Designing a nanobody against an Acinetobacter DUF1330 protein

The target is a DUF1330 domain-containing protein from Acinetobacter. Its site spans helices, strands and loops, and mixes aromatic and aliphatic side chains with charged ones. All effects on binding described here are estimated from computed structures, and none has been measured.

Target sequence: MSAYVIFICKKLNSKVHFDQYNRLARAASKGFEIKPLAFYGQAVALEQIETEGVAILEFPNLEQAQAWYQSDAYQEAKKQRDLAGDYMVLITEGLNIPS

Starting nanobody: EVQLVESGGGLVQPGGSLRLSCAASGFNSSFYAFSWVRQAPGKGLEWIGRISESGNTNYNPSLKSLVTISRDNSKNTLYLQMNSLRAEDTATYYCARVSPLGDGDGDYIGDEYDYWGQGTTVTVSS

In silico complex, binder last:
């Protein structure tokens, strides 16, 4: 089953740290099969949420998404993301969609 | 809808200067890096330079002395300043958004970009 990592940026506080996060996160993503499904496109807040942007990354399964997030390389990138903005992040398993 | 719209092209004499604009809409441009790319008539795509989310620039070494890229995130707009223009700078100029996992650096232009503007044409002629 595919898994999805959902990033909800409430507020971006530092473009410098966001730039650094992106470089490190792109490097940390090598060796993983990742499909960006949404990346800071137009987002419409409907019920009691504030956001400046949302990203959604698809992984082949929950184990791969967790391995990526827990990797040393991604955790190094996350230090920069913590300085870059106010984020909520979760992983959810998707449906088994026959192709 | 993601849109990138270039403007500011036209006819200019050799030695002249020109400032191109790229208006971004339908997304939060603060989360993205962008490149300027050009295509001379009958030629392939040529990377001009990249501007990062924080405003850091990186240029094609052969064009570095002639161009300056900037951004104004409050207006969702990117700029390309070109100076000392020559006939060989005649081209269609595009802005392109670096895809989420792309780098947008250097001469590889393929799938590094997920959205392109329609382009604006610059003609350098007497």
């Amino acid at each position: 089953m595919s898994a999805y990592v959902i990033f909800i940026c409430k507020k971006l506080n530092s473009k410098v740290h966001f730039d650094q996060y992106n470089r490190l996160a792109r490097a940390a993503s090598k060796g993983f099969e990742i499909k960006p499904l949404a990346f800071y496109g137009q987002a419409v807040a409907l019920e009691q949420i504030e956001t400046e942007g949302v990203a959604i990354l698809e992984f082949p399964n929950l184990e791969q998404a967790q391995a990526w997030y827990q990797s040393d390389a991604y955790q190094e990138a996350k230090k920069q993301r913590d300085l870059a903005g106010d984020y909520m992040v979760l992983i959810t398993e998707g449906l088994n969609i026959p192709s | 809808e993601v849109q990138l719209v270039e403007s500011g092209g036209g006819l200019v004499q050799p030695g002249g200067s020109l400032r191109l604009s790229c208006a971004a809409s339908g997304f939060n441009s603060s989360f993205y890096a962008f490149s300027w790319v050009r295509q001379a008539p009958g030629k392939g795509l040529e990377w001009i330079g990249r501007i990062s989310e924080s405003g850091n620039t990186n240029y094609n070494p052969s064009l570095k002395s002639l161009v300056t890229i900037s951004r104004d995130n409050s207006k969702n707009t990117l700029y390309l300043q070109m100076n000392s223009l020559r006939a060989e700078d005649t081209a269609t100029y595009y802005c392109a958004r670096v895809s989420p996992l792309g780098d947008g650096d250097g001469d590889y232009i393929g799938d590094e970009y997920d959205y392109w503007g329609q382009g604006t044409t610059v003609t350098v002629s007497s």

Numbering is sequential along each chain, with no antibody scheme. At the start, the binder's CDR1 lies against target F18, F39 and Y40, CDR2 meets the helix around D19, and CDR3 reaches R26 and P36. Each candidate is made from the incumbent, the best design so far, and compared with it. Its edits carry forward only if it becomes the incumbent.

As modeled, F31L+E53R is a loss for binding. In CDR1, F31 rests among target residues including L12, F18 and Y40, while E53 in CDR2 forms a salt bridge with target R26. Leucine offers less surface and arginine reverses the charge, but the candidate has no reliable pose and neither edit can be singled out.

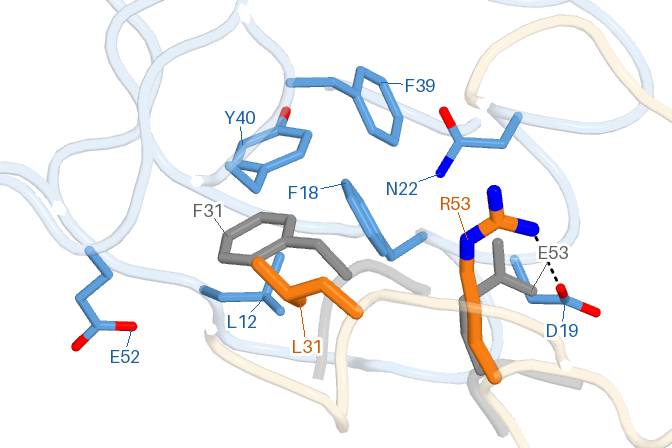
F31L+E53R near target L12, F18, D19 and Y40, with old side chains in gray, new ones in orange and target residues in blue. These views use one predicted model apiece and draw its polar contacts as dashes; the description keeps to bonds found in a majority of the models.

Swapping in L101Y is predicted to weaken binding. L101 in CDR3 leans on target P36, and the tyrosine version cannot be placed with confidence. A larger, stiffer side chain may fit this spot poorly.

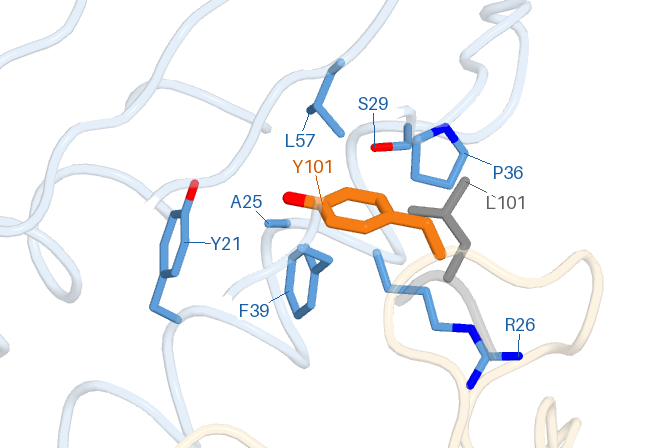
L101Y with target R26, P36, F39 and L57.

For F31G, predicted binding worsens. Glycine removes the whole ring that lies against target L12, F18 and Y40, and no dependable pose remains. Since the edit stands alone, it suggests that this hydrophobic contact helps anchor the binder.

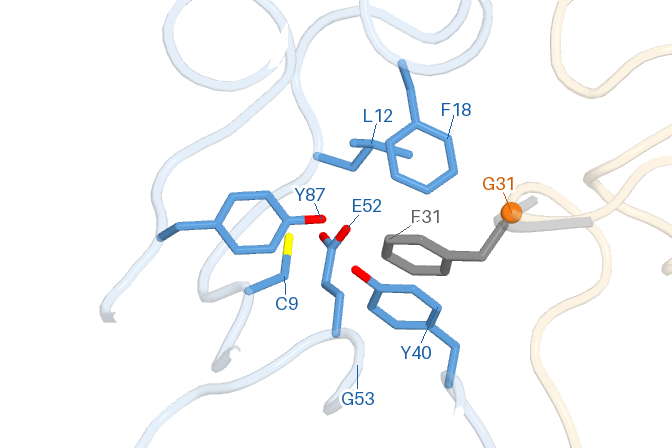
F31G laid onto the earlier design's pose, with target C9, L12, F18 and Y40.

S54R+G102R greatly destabilizes the modeled complex. Binder S54 touches target K15 and V16 and hydrogen-bonds to D19, while the backbone of G102 bonds to target R26. Bulky positive groups beside K15 and R26 could bring crowding and repulsion, though the new pose is too uncertain to show either.

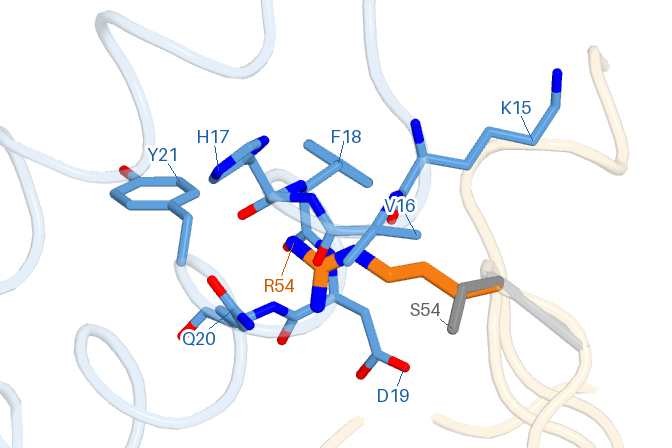
S54R laid onto the earlier design's pose, with target K15, V16 and D19.

As modeled, F27G is a gain for binding. F27 in CDR1 touches target G41, whereas glycine makes no lasting contact. Binder N28 also loses its backbone hydrogen bond to target Y40, and F31 its contact with target G53. These losses do not explain the gain, although glycine may let the loop settle more easily. This candidate becomes the incumbent.

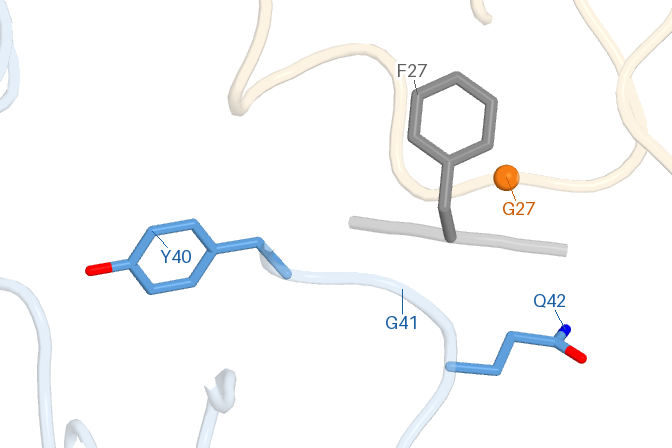
F27G beside target Y40, G41 and Q42.

Swapping in S52F+E53M is expected to make a stronger binder. Binder position 52 trades a hydrogen bond to target D19 for packing against it. Methionine at 53 gives up a hydrogen bond to target N22 but keeps F18, reaches L12 and K15, and removes a negative charge close to D19. The backbones of M53 and S54 now both bond to D19. Better nonpolar packing and less repulsion plausibly contribute, and both edits join the incumbent.

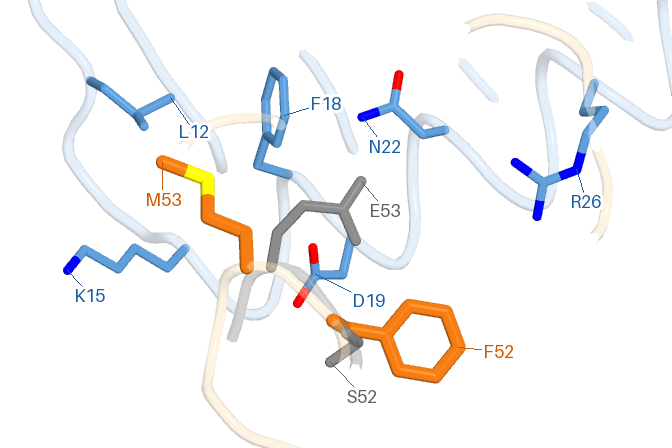
S52F+E53M with target L12, K15, F18 and D19.

With D103W, computed binding worsens. In the incumbent, D103 of CDR3 forms a salt bridge with target R26. Tryptophan spreads over target D19, N22, R23 and R26 and bonds to R26 through its backbone, but covering this polar stretch apparently does not repay the lost charge pair.

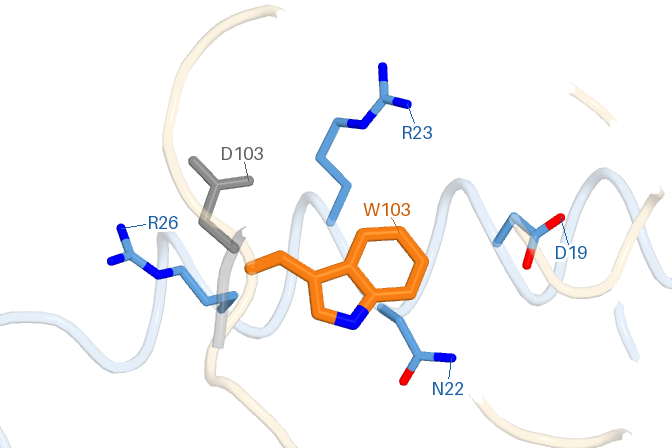
D103W with target D19, N22, R23 and R26.

The predicted outcome of F52Y+S54G is a less stable complex. Tyrosine lies against target D19 as phenylalanine does. Glycine keeps the backbone bond to D19 but loses serine's side-chain hydrogen bond and its contacts with target K15 and V16. That makes S54G the likelier cause, though it is not tested alone.

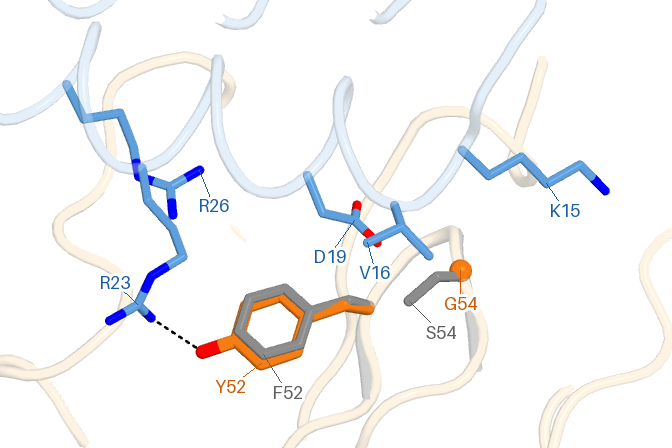
F52Y+S54G with target K15, V16, D19 and R23.

By prediction, F31E+Y32V is a large loss for binding. The two CDR1 rings cover target L12, F18, F39 and Y40, and Y32 also hydrogen-bonds to the F39 backbone. The candidate finds no convincing pose, probably because a charge and a short branched side chain match this hydrophobic surface poorly.

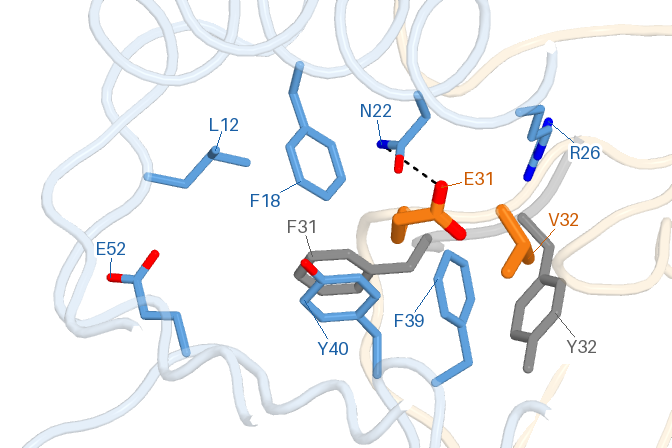
F31E+Y32V with target L12, F18, F39 and Y40.

Swapping in F31L+S54D is predicted to leave a much weaker binder. Its placement on the target is uncertain. Leucine replaces the ring on the target's L12, F18 and Y40 patch, and aspartate puts an acid where serine bonds to target D19. Lost packing, charge repulsion or both may be responsible.

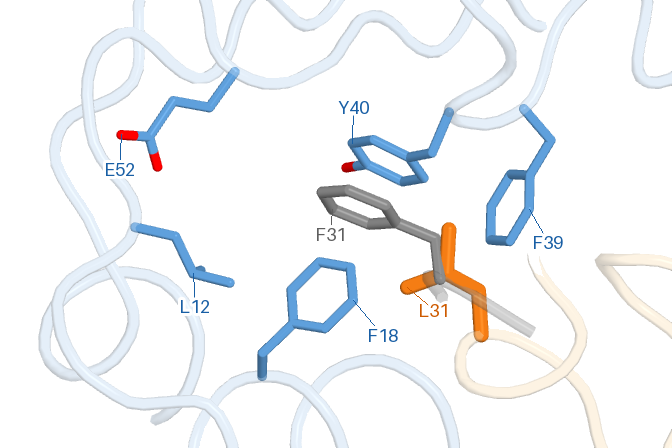
F31L with target L12, F18, F39 and Y40.

For Y32F+D103S, predicted binding holds about level. Phenylalanine stays against target F39 without the hydrogen bond, suggesting that the ring matters more than the hydroxyl. Serine loses the salt bridge and only grazes target R26, while binder D105 gains a contact with target R23 that may compensate. The incumbent stays.

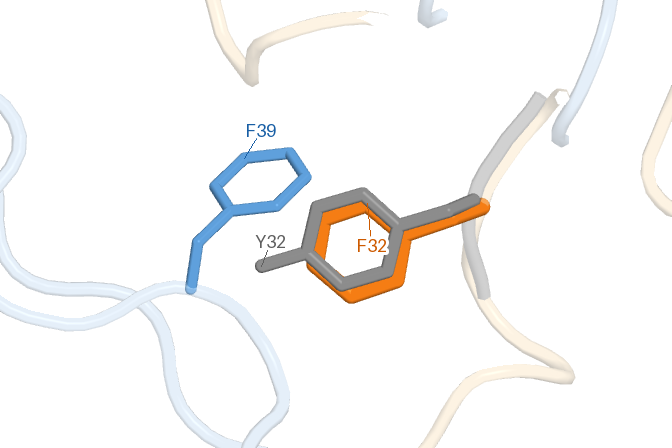
Y32F beside target F39.

F31S+P100V strongly destabilizes the computed complex. Serine is a small, polar substitute for the ring against target L12, F18 and Y40. Valine replaces a CDR3 proline that rests on target P36 and F39 and may also shape its loop. No trustworthy pose emerges, and the two effects cannot be separated.

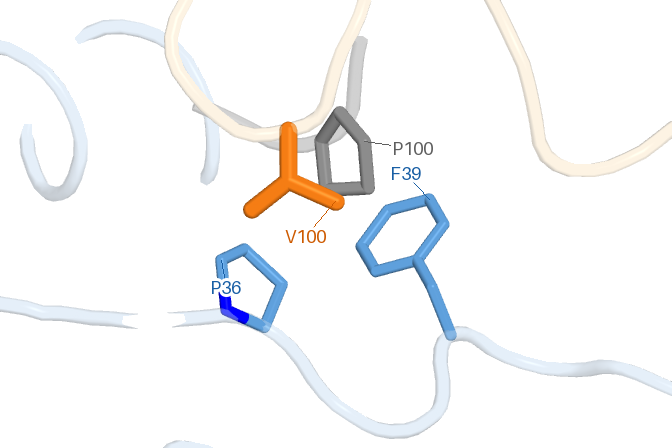
P100V laid onto the earlier design's pose, with target P36 and F39.

As modeled, F31M+G102Q is a major loss for binding. A flexible chain replaces the ring on the hydrophobic patch, and glutamine adds bulk where the glycine backbone bonds to target R26. Either could disturb the fit, but the candidate's contacts cannot be assigned reliably.

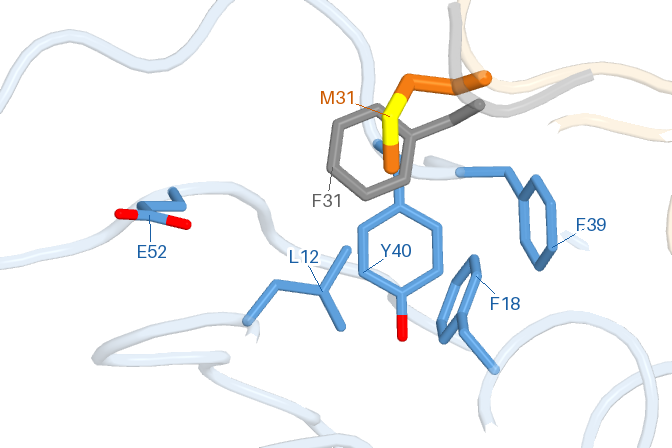
F31M with target L12, F18, F39 and Y40.

Swapping in N28Y+M53H is expected to weaken binding sharply. N28 in CDR1 only brushes target Y40 and G41, and tyrosine finds no stable contact. Histidine still meets target L12, K15 and F18 but loses the backbone bond to D19. Binder F52 now touches target R23, and binder R50 comes near that same positive residue, hinting at an unfavorable shift of CDR2.

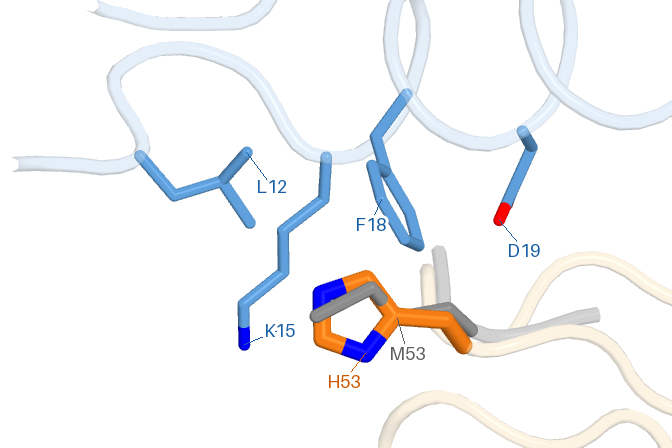
M53H with target L12, K15, F18 and D19.

With F31M+L101S, modeled binding worsens greatly. Methionine reaches the same target residues as F31, namely L12, F18 and Y40, while serine loses the contacts of L101 with target I34 and P36. The visible loss is in CDR3, but methionine may also pack less well than a flat ring against aromatic neighbors.

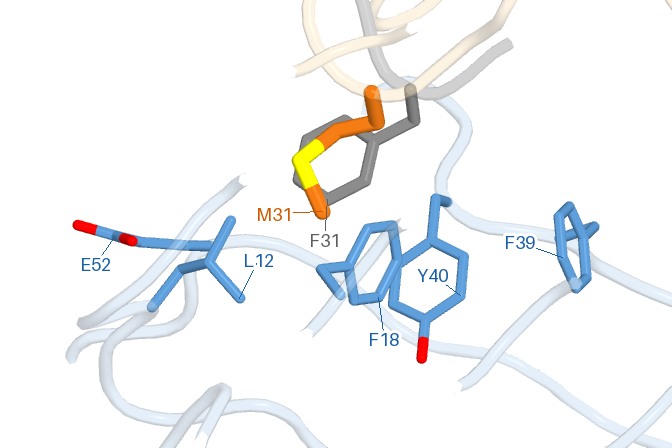
F31M among target L12, F18, F39, Y40 and E52.

The predicted outcome of M53E is a far less stable complex. Restoring glutamate brings a hydrogen bond to target N22 and a salt bridge with R26. However, it gives up target L12, K15 and the backbone bond to D19, and again sits near the negative charge of D19. This single edit shows that methionine is preferred in this background, probably because it packs without repulsion.

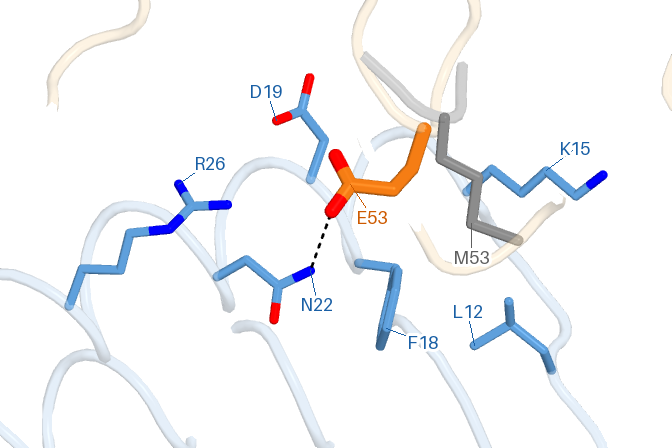
M53E with target L12, K15, F18, D19, N22 and R26.

By prediction, S99P+Y108D is a gain for binding. Neither CDR3 position holds a contact with the target before or after, so direct contacts offer no explanation. Proline might stiffen the loop, and aspartate might suit the target's arginines from a distance. Both edits pass into the incumbent.

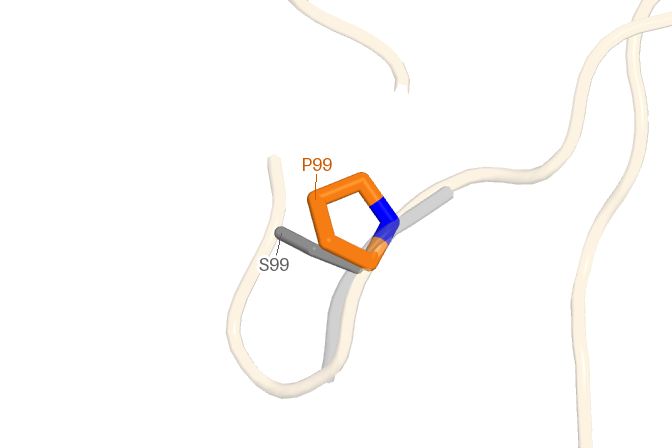
S99P, with no target residue close enough to be drawn.

Swapping in N28H+G102E is predicted to give a weaker binder. Histidine settles against target G41 and Q42, where asparagine only skims that loop. At binder position 102, a faint contact with target R26 becomes a backbone hydrogen bond. The added contacts do not account for the decline, which might reflect a cost in loop shape.

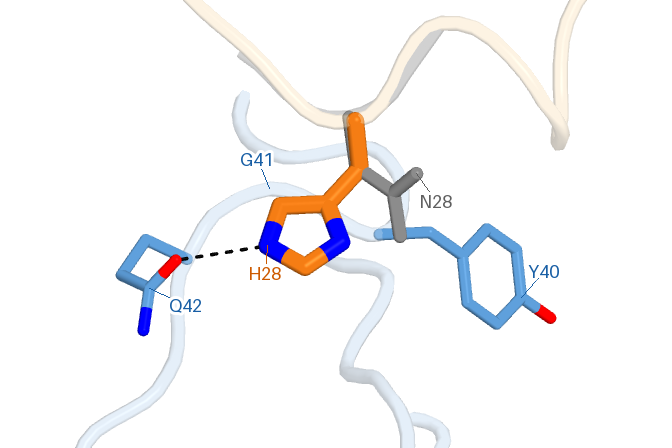
N28H beside target Y40, G41 and Q42.

The best design overall carries F27G+S52F+E53M+S99P+Y108D. Its predicted binding is far better than that of the start, and its interface is modeled with moderate confidence.

Final sequence: EVQLVESGGGLVQPGGSLRLSCAASGGNSSFYAFSWVRQAPGKGLEWIGRIFMSGNTNYNPSLKSLVTISRDNSKNTLYLQMNSLRAEDTATYYCARVPPLGDGDGDDIGDEYDYWGQGTTVTVSS

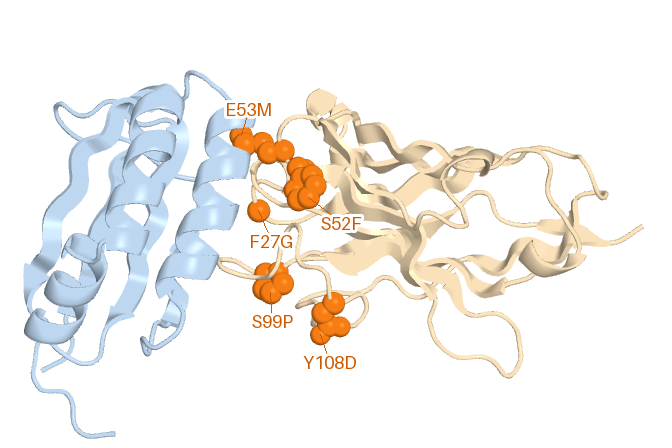
The whole final complex, with the target in pale blue, the binder in pale orange and side chains that differ from the start as orange spheres.

The predictions favor a binder that covers the target's hydrophobic patches and meets its charged residues with complementary groups. In CDR1, that means phenylalanine at 31 against target L12, F18 and Y40, and an aromatic ring at 32 against F39. In CDR2, they favor methionine at 53 on target L12, K15 and F18, with F52 resting on D19 and a small hydrogen-bond donor, S54, bonding to it. In CDR3, nonpolar P100 covers target P36 and F39, L101 meets I34 and L57, and acidic D103 and D105 pair with target R26 and R23 respectively, although serine at 103 is tolerated alongside Y32F. Away from direct contact, they favor G27 and the pair P99 and D108.

The predictions argue against replacing binder F31, putting an acid near target D19, or placing large aromatics at binder positions 101 and 103. Every candidate that replaces binder S54 or G102 also fares worse, though always with a second edit. Extra contacts alone are no assurance of better predicted binding.